Designing an antibody against a phospholipid methyltransferase

The target is a phospholipid methyltransferase from Pseudomonadota, and the sequence used here may be a single domain of it. Its site combines a strand, the face of a helix and a loop in which charged and hydrophobic residues mingle. The binder is an antibody Fv. All structures and outcomes come from computer prediction, and none has been confirmed by experiment.

Target sequence: MIELGPGTGVFTRALIERGVKQEDLTLIESMPEFAVALSILYPQAQILRMDATRLRMVDLFDGKPAGAVISGLPLLSMSPRKVIAVLSGAFRKMRPEGVLYQFTYGARCPVSQRFQHHLGIKAELLGRTLANLPPATVYRFRRVTSTH

Starting design: VH: DVQLQESGPSLVKPSQTLSLTCSVTGDSITSYRYSWIRKFPGNRLEYMGFVRDDGSTFYNPSLKSRISITRDTSKNQYYLDLNSVTTEDTATYYCANGRFPYWGQGTLVTVSA VL: DIVLTQSPATLSVTPGNSVSLSCRASQSIDGILHWYQQKSHESPRLLIKYASIRESGIPSRFSGSGSGTDFTLSINSVETEDFGMYFCQQTFGKLSTFGGGTKLEIK

Predicted complex (target, then binder):
């Protein structure tokens, strides 16, 4: 499982509390201070100090396809190019059936239907986060299957 | 507490296969990626390849025709086979855990007629 | 392949003085660079991971900095036990590579 932009690890802690093992987590964090803090809190997790927008362009050293991506990145405040880079990169690192969960602190889907169509993905609103998490709106993104 | 120990012959003749064993204690070799790295005379390090937790492998393209990395999960061991060696394969060979801090002590393998 | 170039090749220093070792990547590797120390007849010892994160048990006189292509390992107030070889490693690309090393020796 990959987490994008874990920051202080609020969602990381929630994942572990729900039974995800640290050994199965890859945390993508570009901020040095957060990467240091995460390495102390989650010593068994793989922490990659990199920009998530670069995922699409790189065959990572341990490039095992993930089943899911969890994103706390502020997509609503990012440029369209960065949003596309993050989403295309995340889906490139997942199995075909993989899903991305986006935690958004705004009222709308951070990815327009035009960009969803361009990327071949579809967003589904799942609702709000659980009571013991920061309030956020949760969107699930998955690949659109071709049908005739 | 993870420990890695290389074992095998210290002398191999040219054209033969270099075969090494890494014995791992303190962790299962199915928990992480495990690697082979070698250090040539003159202090150049080369990443040779790894075996993943699922048994899949990656090999350095410069070695791909000659290298094989295998494992025996019942013995908690993984292996290096390097075919058709030359004197340029003389190096200290290390096994290593893919989480960085755990390296074996290294074993010098000399390729000489 | 991502080439790592370490400089200088050899660095002579009097104990108590501070030094900086350079590692330069042929392309951006973000912060995915690691530093090792290797003393004679020993295996490599991880000092710094991900450019700036000190490994547990490593003295605070060791620090790392950099991102992109230019990286520095700093040793504040070098001690006699610090002499040996220093290597950088990148694990950004699928094939991991190492720098050529810097020998730290007594002046």
């Amino acid at each position: 499982m990959i987490e994008l932009g874990p920051g202080t690890g609020v969602f990381t802690r929630a994942l572990i509390e729900r039974g995800v093992k640290q050994e199965d987590l890859t945390l993508i964090e570009s901020m040095p201070e957060f990467a240091v803090a995460l390495s102390i809190l989650y010593p068994q997790a793989q922490i990659l100090r990199m920009d998530a927008t670069r995922l699409r362009m790189v065959d990572l050293f341990d490039g095992k396809p993930a089943g899911a991506v969890i994103s706390g990145l502020p997509l609503l405040s990012m440029s369209p190019r960065k949003v596309i880079a993050v989403l295309s990169g995340a889906f490139r690192k997942m199995r075909p059936e993989g899903v991305l969960y986006q935690f958004t602190y705004g009222a709308r889907c951070p990815v327009s239907q035009r960009f969803q169509h361009h990327l071949g993905i579809k967003a589904e609103l799942l609702g709000r986060t659980l009571a013991n998490l920061p309030p956020a709106t949760v969107y699930r993104f998955r690949r659109v299957t071709s049908t005739h | 507490d993870v420990q890695l120990q290389e074992s095998g012959p210290s002398l191999v003749k040219p054209s033969q296969t270099l075969s090494l064993t890494c014995s791992v204690t303190g962790d299962s070799i199915t928990s992480y990626r495990y690697s082979w790295i070698r250090k040539f005379p003159g202090n150049r390090l080369e990443y040779m390849g790894f075996v993943r937790d699922d048994g899949s492998t990656f090999y350095n393209p410069s070695l791909k025709s000659r290298i094989s990395i295998t494992r025996d999960t019942s013995k908690n061991q993984y292996y290096l086979d390097l075919n058709s060696v030359t004197t340029e394969d003389t190096a200290t060979y290390y096994c290593a855990n893919g989480r960085f801090p755990y390296w074996g002590q290294g074993t010098l393998v000399t390729v000489s007629a | 392949d991502i080439v790592l170039t370490q400089s200088p090749a050899t660095l002579s220093v009097t104990p108590g003085n501070s030094v900086s070792l350079s590692c330069r990547a042929s392309q951006s590797i973000d912060g995915i660079l690691h530093w090792y120390q290797q003393k004679s007849h020993e295996s490599p010892r991880l000092l710094i991971k991900y450019a700036s994160i000190r490994e547990s048990g490593i003295p605070s006189r060791f620090s790392g900095s950099g991102s992109g292509t230019d990286f520095t390992l700093s040793i504040n107030s070098v001690e006699t036990e610090d002499f040996g070889m220093y290597f950088c490693q990148q694990t950004f690309g699928k094939l991991s590579t190492f720098g050529g090393g810097t020998k730290l020796e007594i002046k």

Binder residues carry the prefix H: for the heavy chain or L: for the light chain, and unprefixed residues belong to the target. Numbering runs sequentially along each chain, not by an antibody scheme. At the start, the light chain lies along the Ile47 to Arg49 strand and reaches Met50 and Arg54, while both chains gather around Phe61. Each trial is built on, and compared with, the best design so far, called the current lead.

Q: What does L:Gly31→Leu do in CDR-L1?

A: It brings a large predicted loss. The glycine forms a backbone-to-backbone hydrogen bond with Arg49, whereas the leucine variant cannot be placed on the target with confidence. A bulky side chain may be hard to accommodate where the two backbones come so close. The starting design remains the current lead.

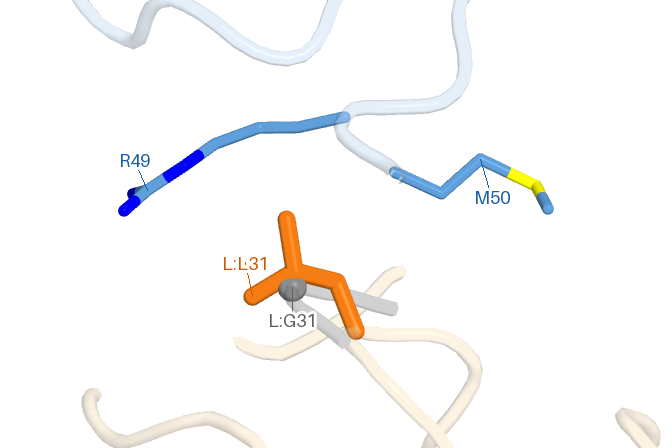
L:Gly31→Leu near Arg49 and Met50, with the old side chain in gray, the new one in orange and target residues in blue. Throughout, dashed lines are the polar contacts of just the one model drawn; a bond that most other predictions lack is treated as absent in the text.

Q: How does L:Tyr50→Arg fare in CDR-L2?

A: Predicted binding is weaker. The tyrosine rests against Ile47 and Leu48 and hydrogen-bonds to the Ile47 backbone. With arginine, the model finds no reliable arrangement of the complex. A flexible, charged side chain is probably a poor replacement for a ring on this hydrophobic stretch, especially near the positive Arg49. The tyrosine stays.

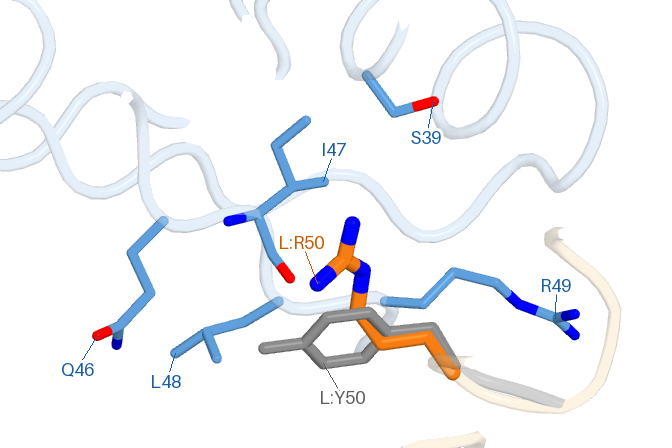
L:Tyr50→Arg, overlaid on the earlier design's pose, with Ser39 and the stretch from Gln46 to Arg49.

Q: What follows from H:Pro101→Asp in CDR-H3?

A: The variant is less likely to bind, by the model, and is set aside. The proline makes no consistent contact with the target, yet the aspartate leaves the pose uncertain. Contacts do not explain this, although proline's rigid ring may help shape the loop.

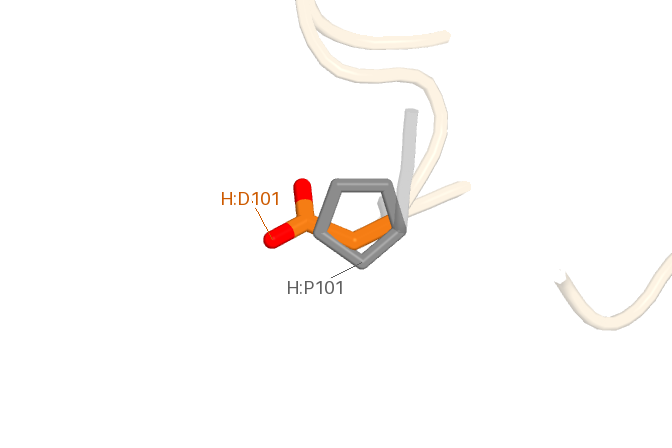
H:Pro101→Asp, overlaid on the earlier design's pose, with no target residue near enough to be drawn.

Q: What happens when H:Tyr32→His in CDR-H1 is paired with L:Ser52→Asp in CDR-L2?

A: The pair gives a large predicted gain. At L:52, a hydrogen bond to Arg49 becomes a salt bridge, as a negative carboxylate now faces the positive arginine. At H:32, the tyrosine's hydrogen bond to Gln44 disappears, and the histidine has no lasting contact. Elsewhere, H:Asp53 settles against Lys64 and H:Arg99 against Phe61. The salt bridge is a plausible cause, but neither substitution is tested alone. Both enter the current lead.

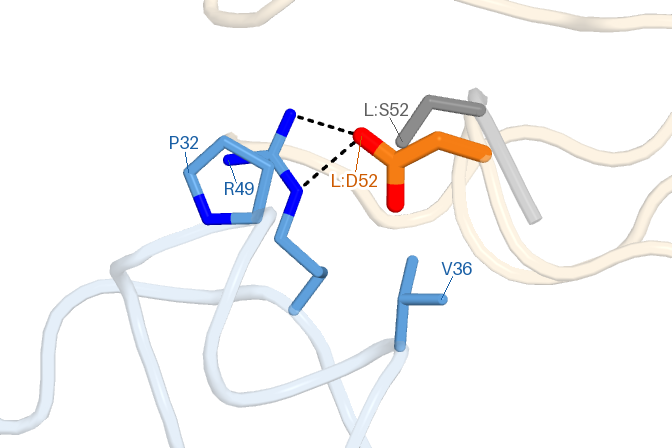
L:Ser52→Asp with Pro32, Val36 and Arg49 of the target.

Q: What is the effect of H:Arg52→Gln in CDR-H2?

A: This design is predicted to bind better. Although the arginine forms a salt bridge with Asp62 in the starting design, in the current lead it only grazes Asp59, Asp62 and Gly63. Glutamine sits against Gly63, and neighboring H:Asp53 gains a hydrogen bond to the Gly63 backbone. The shorter, neutral side chain seems to let the two loops fit more closely. It is carried forward, so the current lead now holds H:His32, H:Gln52 and L:Asp52.

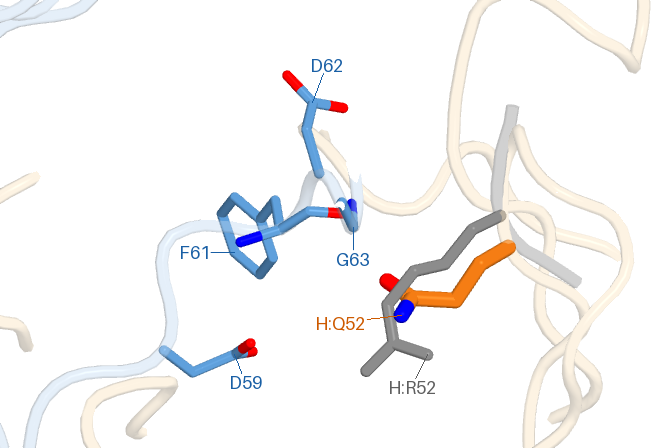
H:Arg52→Gln beside Asp59, Phe61, Asp62 and Gly63.

Q: How do H:Ser31→Gly in CDR-H1 and L:Asp30→Glu in CDR-L1 perform together?

A: Predicted binding is much weaker. Glutamate preserves what aspartate does: it lies against Met50 and Arg54, hydrogen-bonds to the Asp51 backbone and forms a salt bridge with Arg54. The glycine brushes Lys64, where serine had no regular contact. L:Ser28 gains a hydrogen bond to Arg54, but H:Arg33 leaves Phe61 and H:Asp53 loses its bond to Gly63. A looser heavy-chain loop or the longer acid could be shifting the fit, and the trial cannot separate them. Neither is kept.

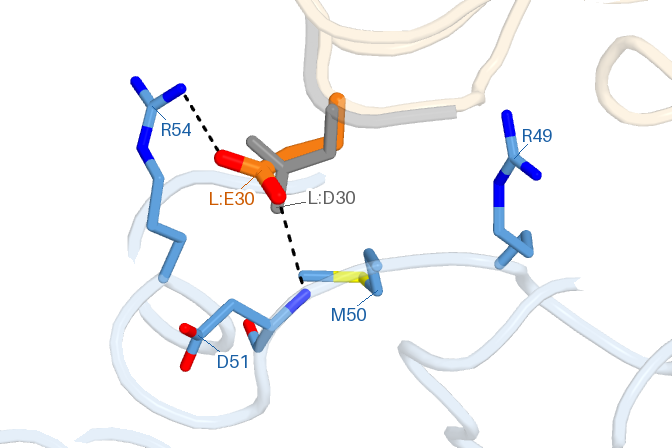
L:Asp30→Glu among Arg49, Met50, Asp51 and Arg54.

Q: What comes of combining H:Asp53→Asn in CDR-H2 with L:Ile32→Val in CDR-L1?

A: The result is a predicted loss. Asparagine removes a negative charge that sits close to Asp62, which might seem helpful. However, it also gives up the Gly63 hydrogen bond and the snug contact with positive Lys64. The smaller valine only skims Arg49 and Met50, whereas isoleucine rests on Met50. L:Ile53 gains contact with Ile47, but both substituted positions have loosened, and the current lead stands.

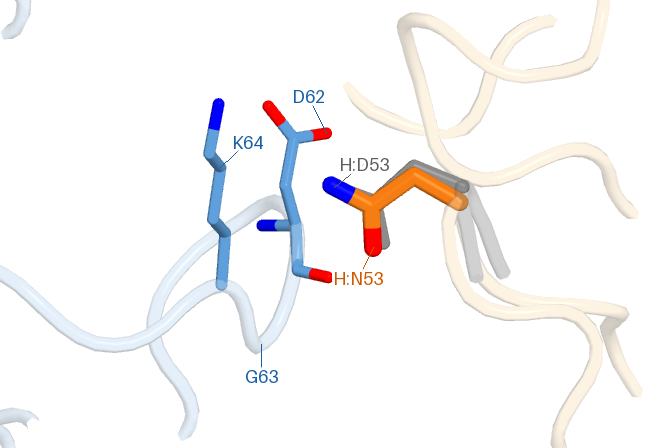
H:Asp53→Asn next to Asp62, Gly63 and Lys64.

Q: What about L:Asp30→Tyr on its own?

A: By the model, this variant is far less likely to bind, and it has no dependable pose. The aspartate ties together Met50, the Asp51 backbone and Arg54. Tyrosine cannot form the salt bridge and needs much more room, so both charge and size may count against it. The aspartate is retained.

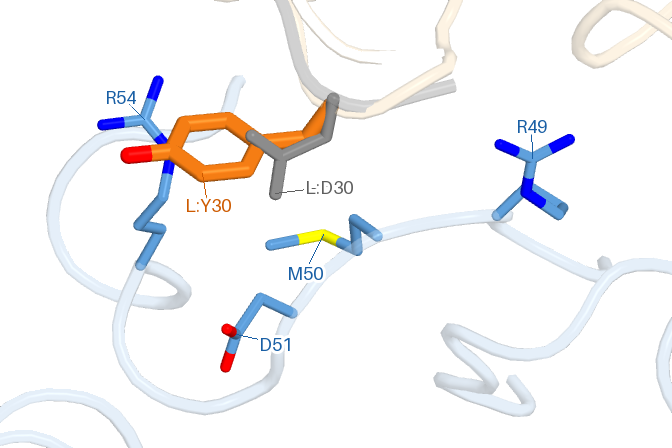
L:Asp30→Tyr, overlaid on the earlier design's pose, with Arg49, Met50, Asp51 and Arg54.

Q: How does the design respond to L:Lys94→Ser in CDR-L3?

A: It is predicted to bind worse. Lysine and serine both make only glancing contact with Asp59, so the local contacts explain little. Farther off, H:Asp53 moves away from Asp62 and loses its hydrogen bond to Gly63, which suggests an indirect effect on the fit. The lysine stays.

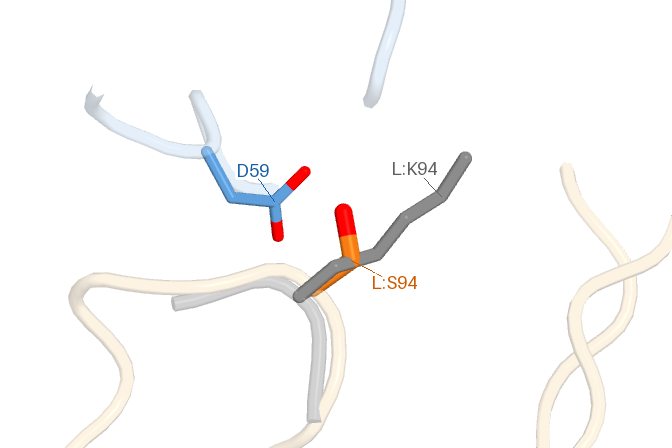
L:Lys94→Ser near Asp59.

Q: What results from H:Arg99→Ile in CDR-H3 together with L:Phe92→Thr in CDR-L3?

A: There is a large predicted loss. In the current lead, the arginine lies against Gln46 and hydrogen-bonds to it. The phenylalanine covers Arg54, Met57 and Val58, while its backbone bonds to that of Asp59. The variant cannot be positioned reliably. Isoleucine has no polar group for Gln46 and threonine offers far less surface than a ring, so either could be responsible. Both are dropped.

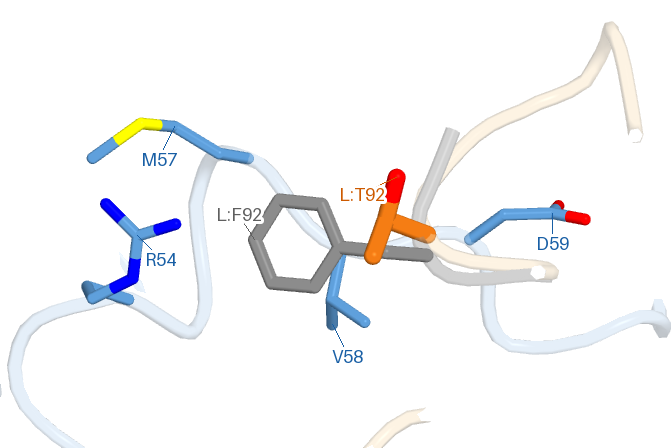
L:Phe92→Thr, overlaid on the earlier design's pose, with Arg54, Met57, Val58 and Asp59.

Q: What if L:Gly31→Tyr is combined with L:Tyr50→Ile?

A: The pair is predicted to bind much worse. The new tyrosine keeps the backbone bond to Arg49 and adds both a hydrogen bond and close contact with that residue. Isoleucine also turns to Arg49, leaving the Ile47 and Leu48 patch that L:Tyr50 covered. Meanwhile, framework residues L:Gly66 and L:Ser67 lose their hydrogen bonds to Arg49, and H:Arg99 loses its bond to Gln46. Crowding around Arg49 may displace its existing partners, though the uncovered patch could matter too. The current lead is unchanged.

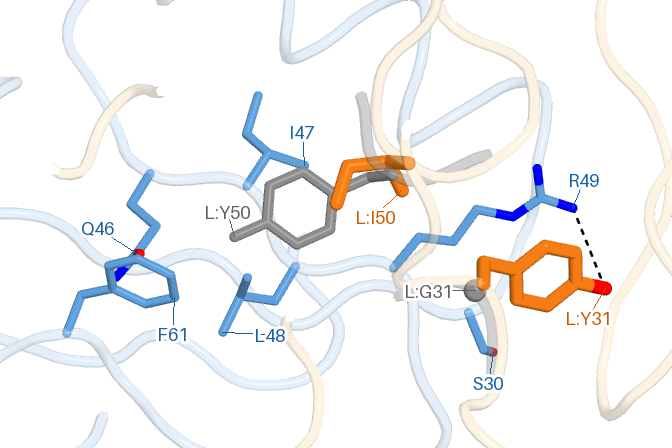
L:Tyr50→Ile and L:Gly31→Tyr with Ser30, Phe61 and the stretch from Gln46 to Arg49.

Q: How do L:Phe92→Ile and L:Lys94→Arg fare together in CDR-L3?

A: Predicted binding falls sharply. Isoleucine keeps the backbone bond to Asp59 but loses the ring's contacts with Arg54, Met57 and Val58. Arginine lies closer against Asp59 than lysine does. L:Ile32 gains contact with Val58 and L:Ile53 with Ile47, while the hydrogen bonds from L:Ser28 to Arg54 and from H:Asp53 to Gly63 vanish. Losing the ring is a likely contributor, but the arginine may share the blame. Neither goes forward.

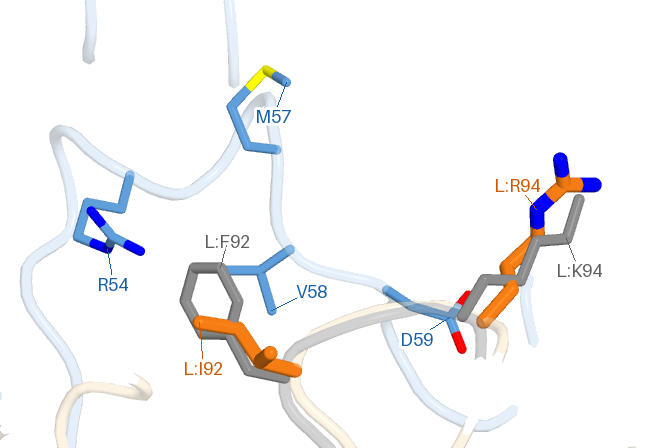
L:Phe92→Ile and L:Lys94→Arg with Arg54, Met57, Val58 and Asp59.

Q: What does H:Gly98→Leu in CDR-H3 do alongside L:Ile32→Val?

A: Predicted binding is essentially unchanged. Leucine, like glycine, is only at the fringe of Phe61. Valine again trades firm contact with Met50 for light touches, here on Arg49, Met50 and Val58. Its tolerance in this pair hints that H:Asp53→Asn drove the earlier loss, unless the leucine is compensating. The current lead is kept.

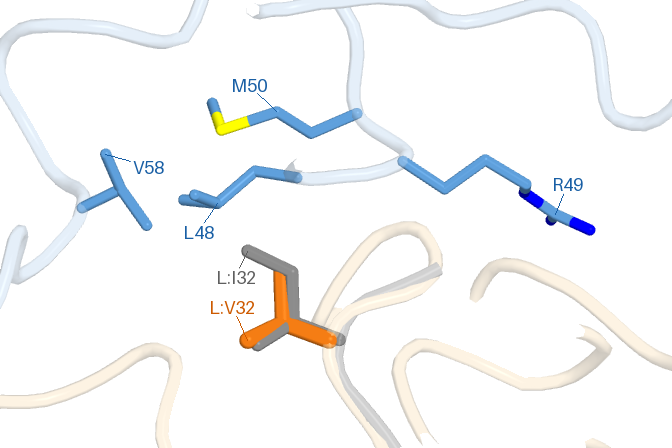
L:Ile32→Val amid Leu48, Arg49, Met50 and Val58.

Q: What happens with H:Ser31→Asn and L:Phe92→Trp?

A: The model expects about the same binding. Neither serine nor asparagine engages the target consistently. Tryptophan retains the phenylalanine's contacts and also reaches Met50, while L:Ser28 adds a hydrogen bond to Arg54 and L:Ile32 meets Leu48. A larger ring appears to fit, but the extra contacts bring no evident advantage, and the current lead holds.

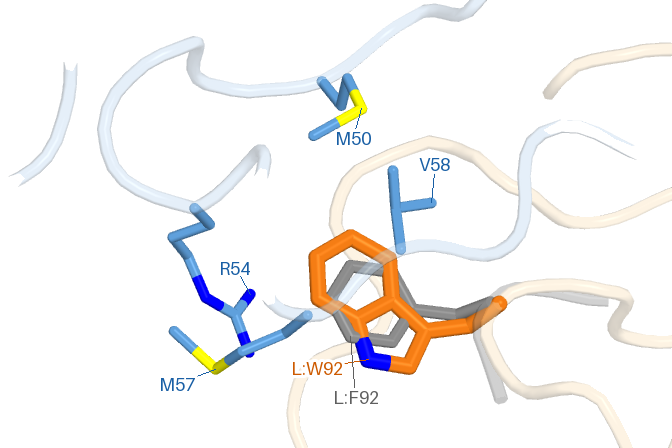
L:Phe92→Trp against Met50, Arg54, Met57 and Val58.

The best design overall carries H:Tyr32→His, H:Arg52→Gln and L:Ser52→Asp. It is predicted to bind much better than the starting design, and its interface is modelled with confidence.

Final design: VH: DVQLQESGPSLVKPSQTLSLTCSVTGDSITSHRYSWIRKFPGNRLEYMGFVQDDGSTFYNPSLKSRISITRDTSKNQYYLDLNSVTTEDTATYYCANGRFPYWGQGTLVTVSA VL: DIVLTQSPATLSVTPGNSVSLSCRASQSIDGILHWYQQKSHESPRLLIKYADIRESGIPSRFSGSGSGTDFTLSINSVETEDFGMYFCQQTFGKLSTFGGGTKLEIK

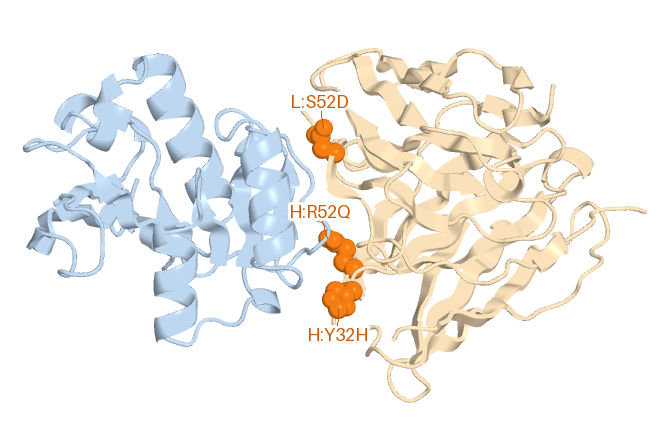
The whole final complex, with the target in pale blue, the binder in pale orange and the side chains that differ from the start as orange spheres.

For this target, the predictions favor acidic side chains facing its arginines: L:Asp52 at Arg49 and L:Asp30 at Arg54. They favor glycine at L:31, where the backbones meet, tyrosine at L:50 over Ile47 and Leu48, and an aromatic ring at L:92 over Arg54, Met57 and Val58. The evidence for L:52 and L:92 comes only from paired substitutions.

On the heavy chain, the favored arrangement puts neutral H:Gln52 against Gly63, H:Asp53 by the Gly63 backbone and Lys64, and H:Arg99 at Gln46. Untested contacts complete the modelled interface: H:Arg33, H:Phe100 and L:Thr91 surround Phe61, H:Arg33 pairs with Asp59, and L:Ile53 rests on the helix at Ala35, Val36 and Ser39.

The predictions argue against bulk at L:30 or L:31, against giving up the rings at L:50 and L:92, and against assuming that H:Pro101 or L:Lys94 is free to change because it makes little contact.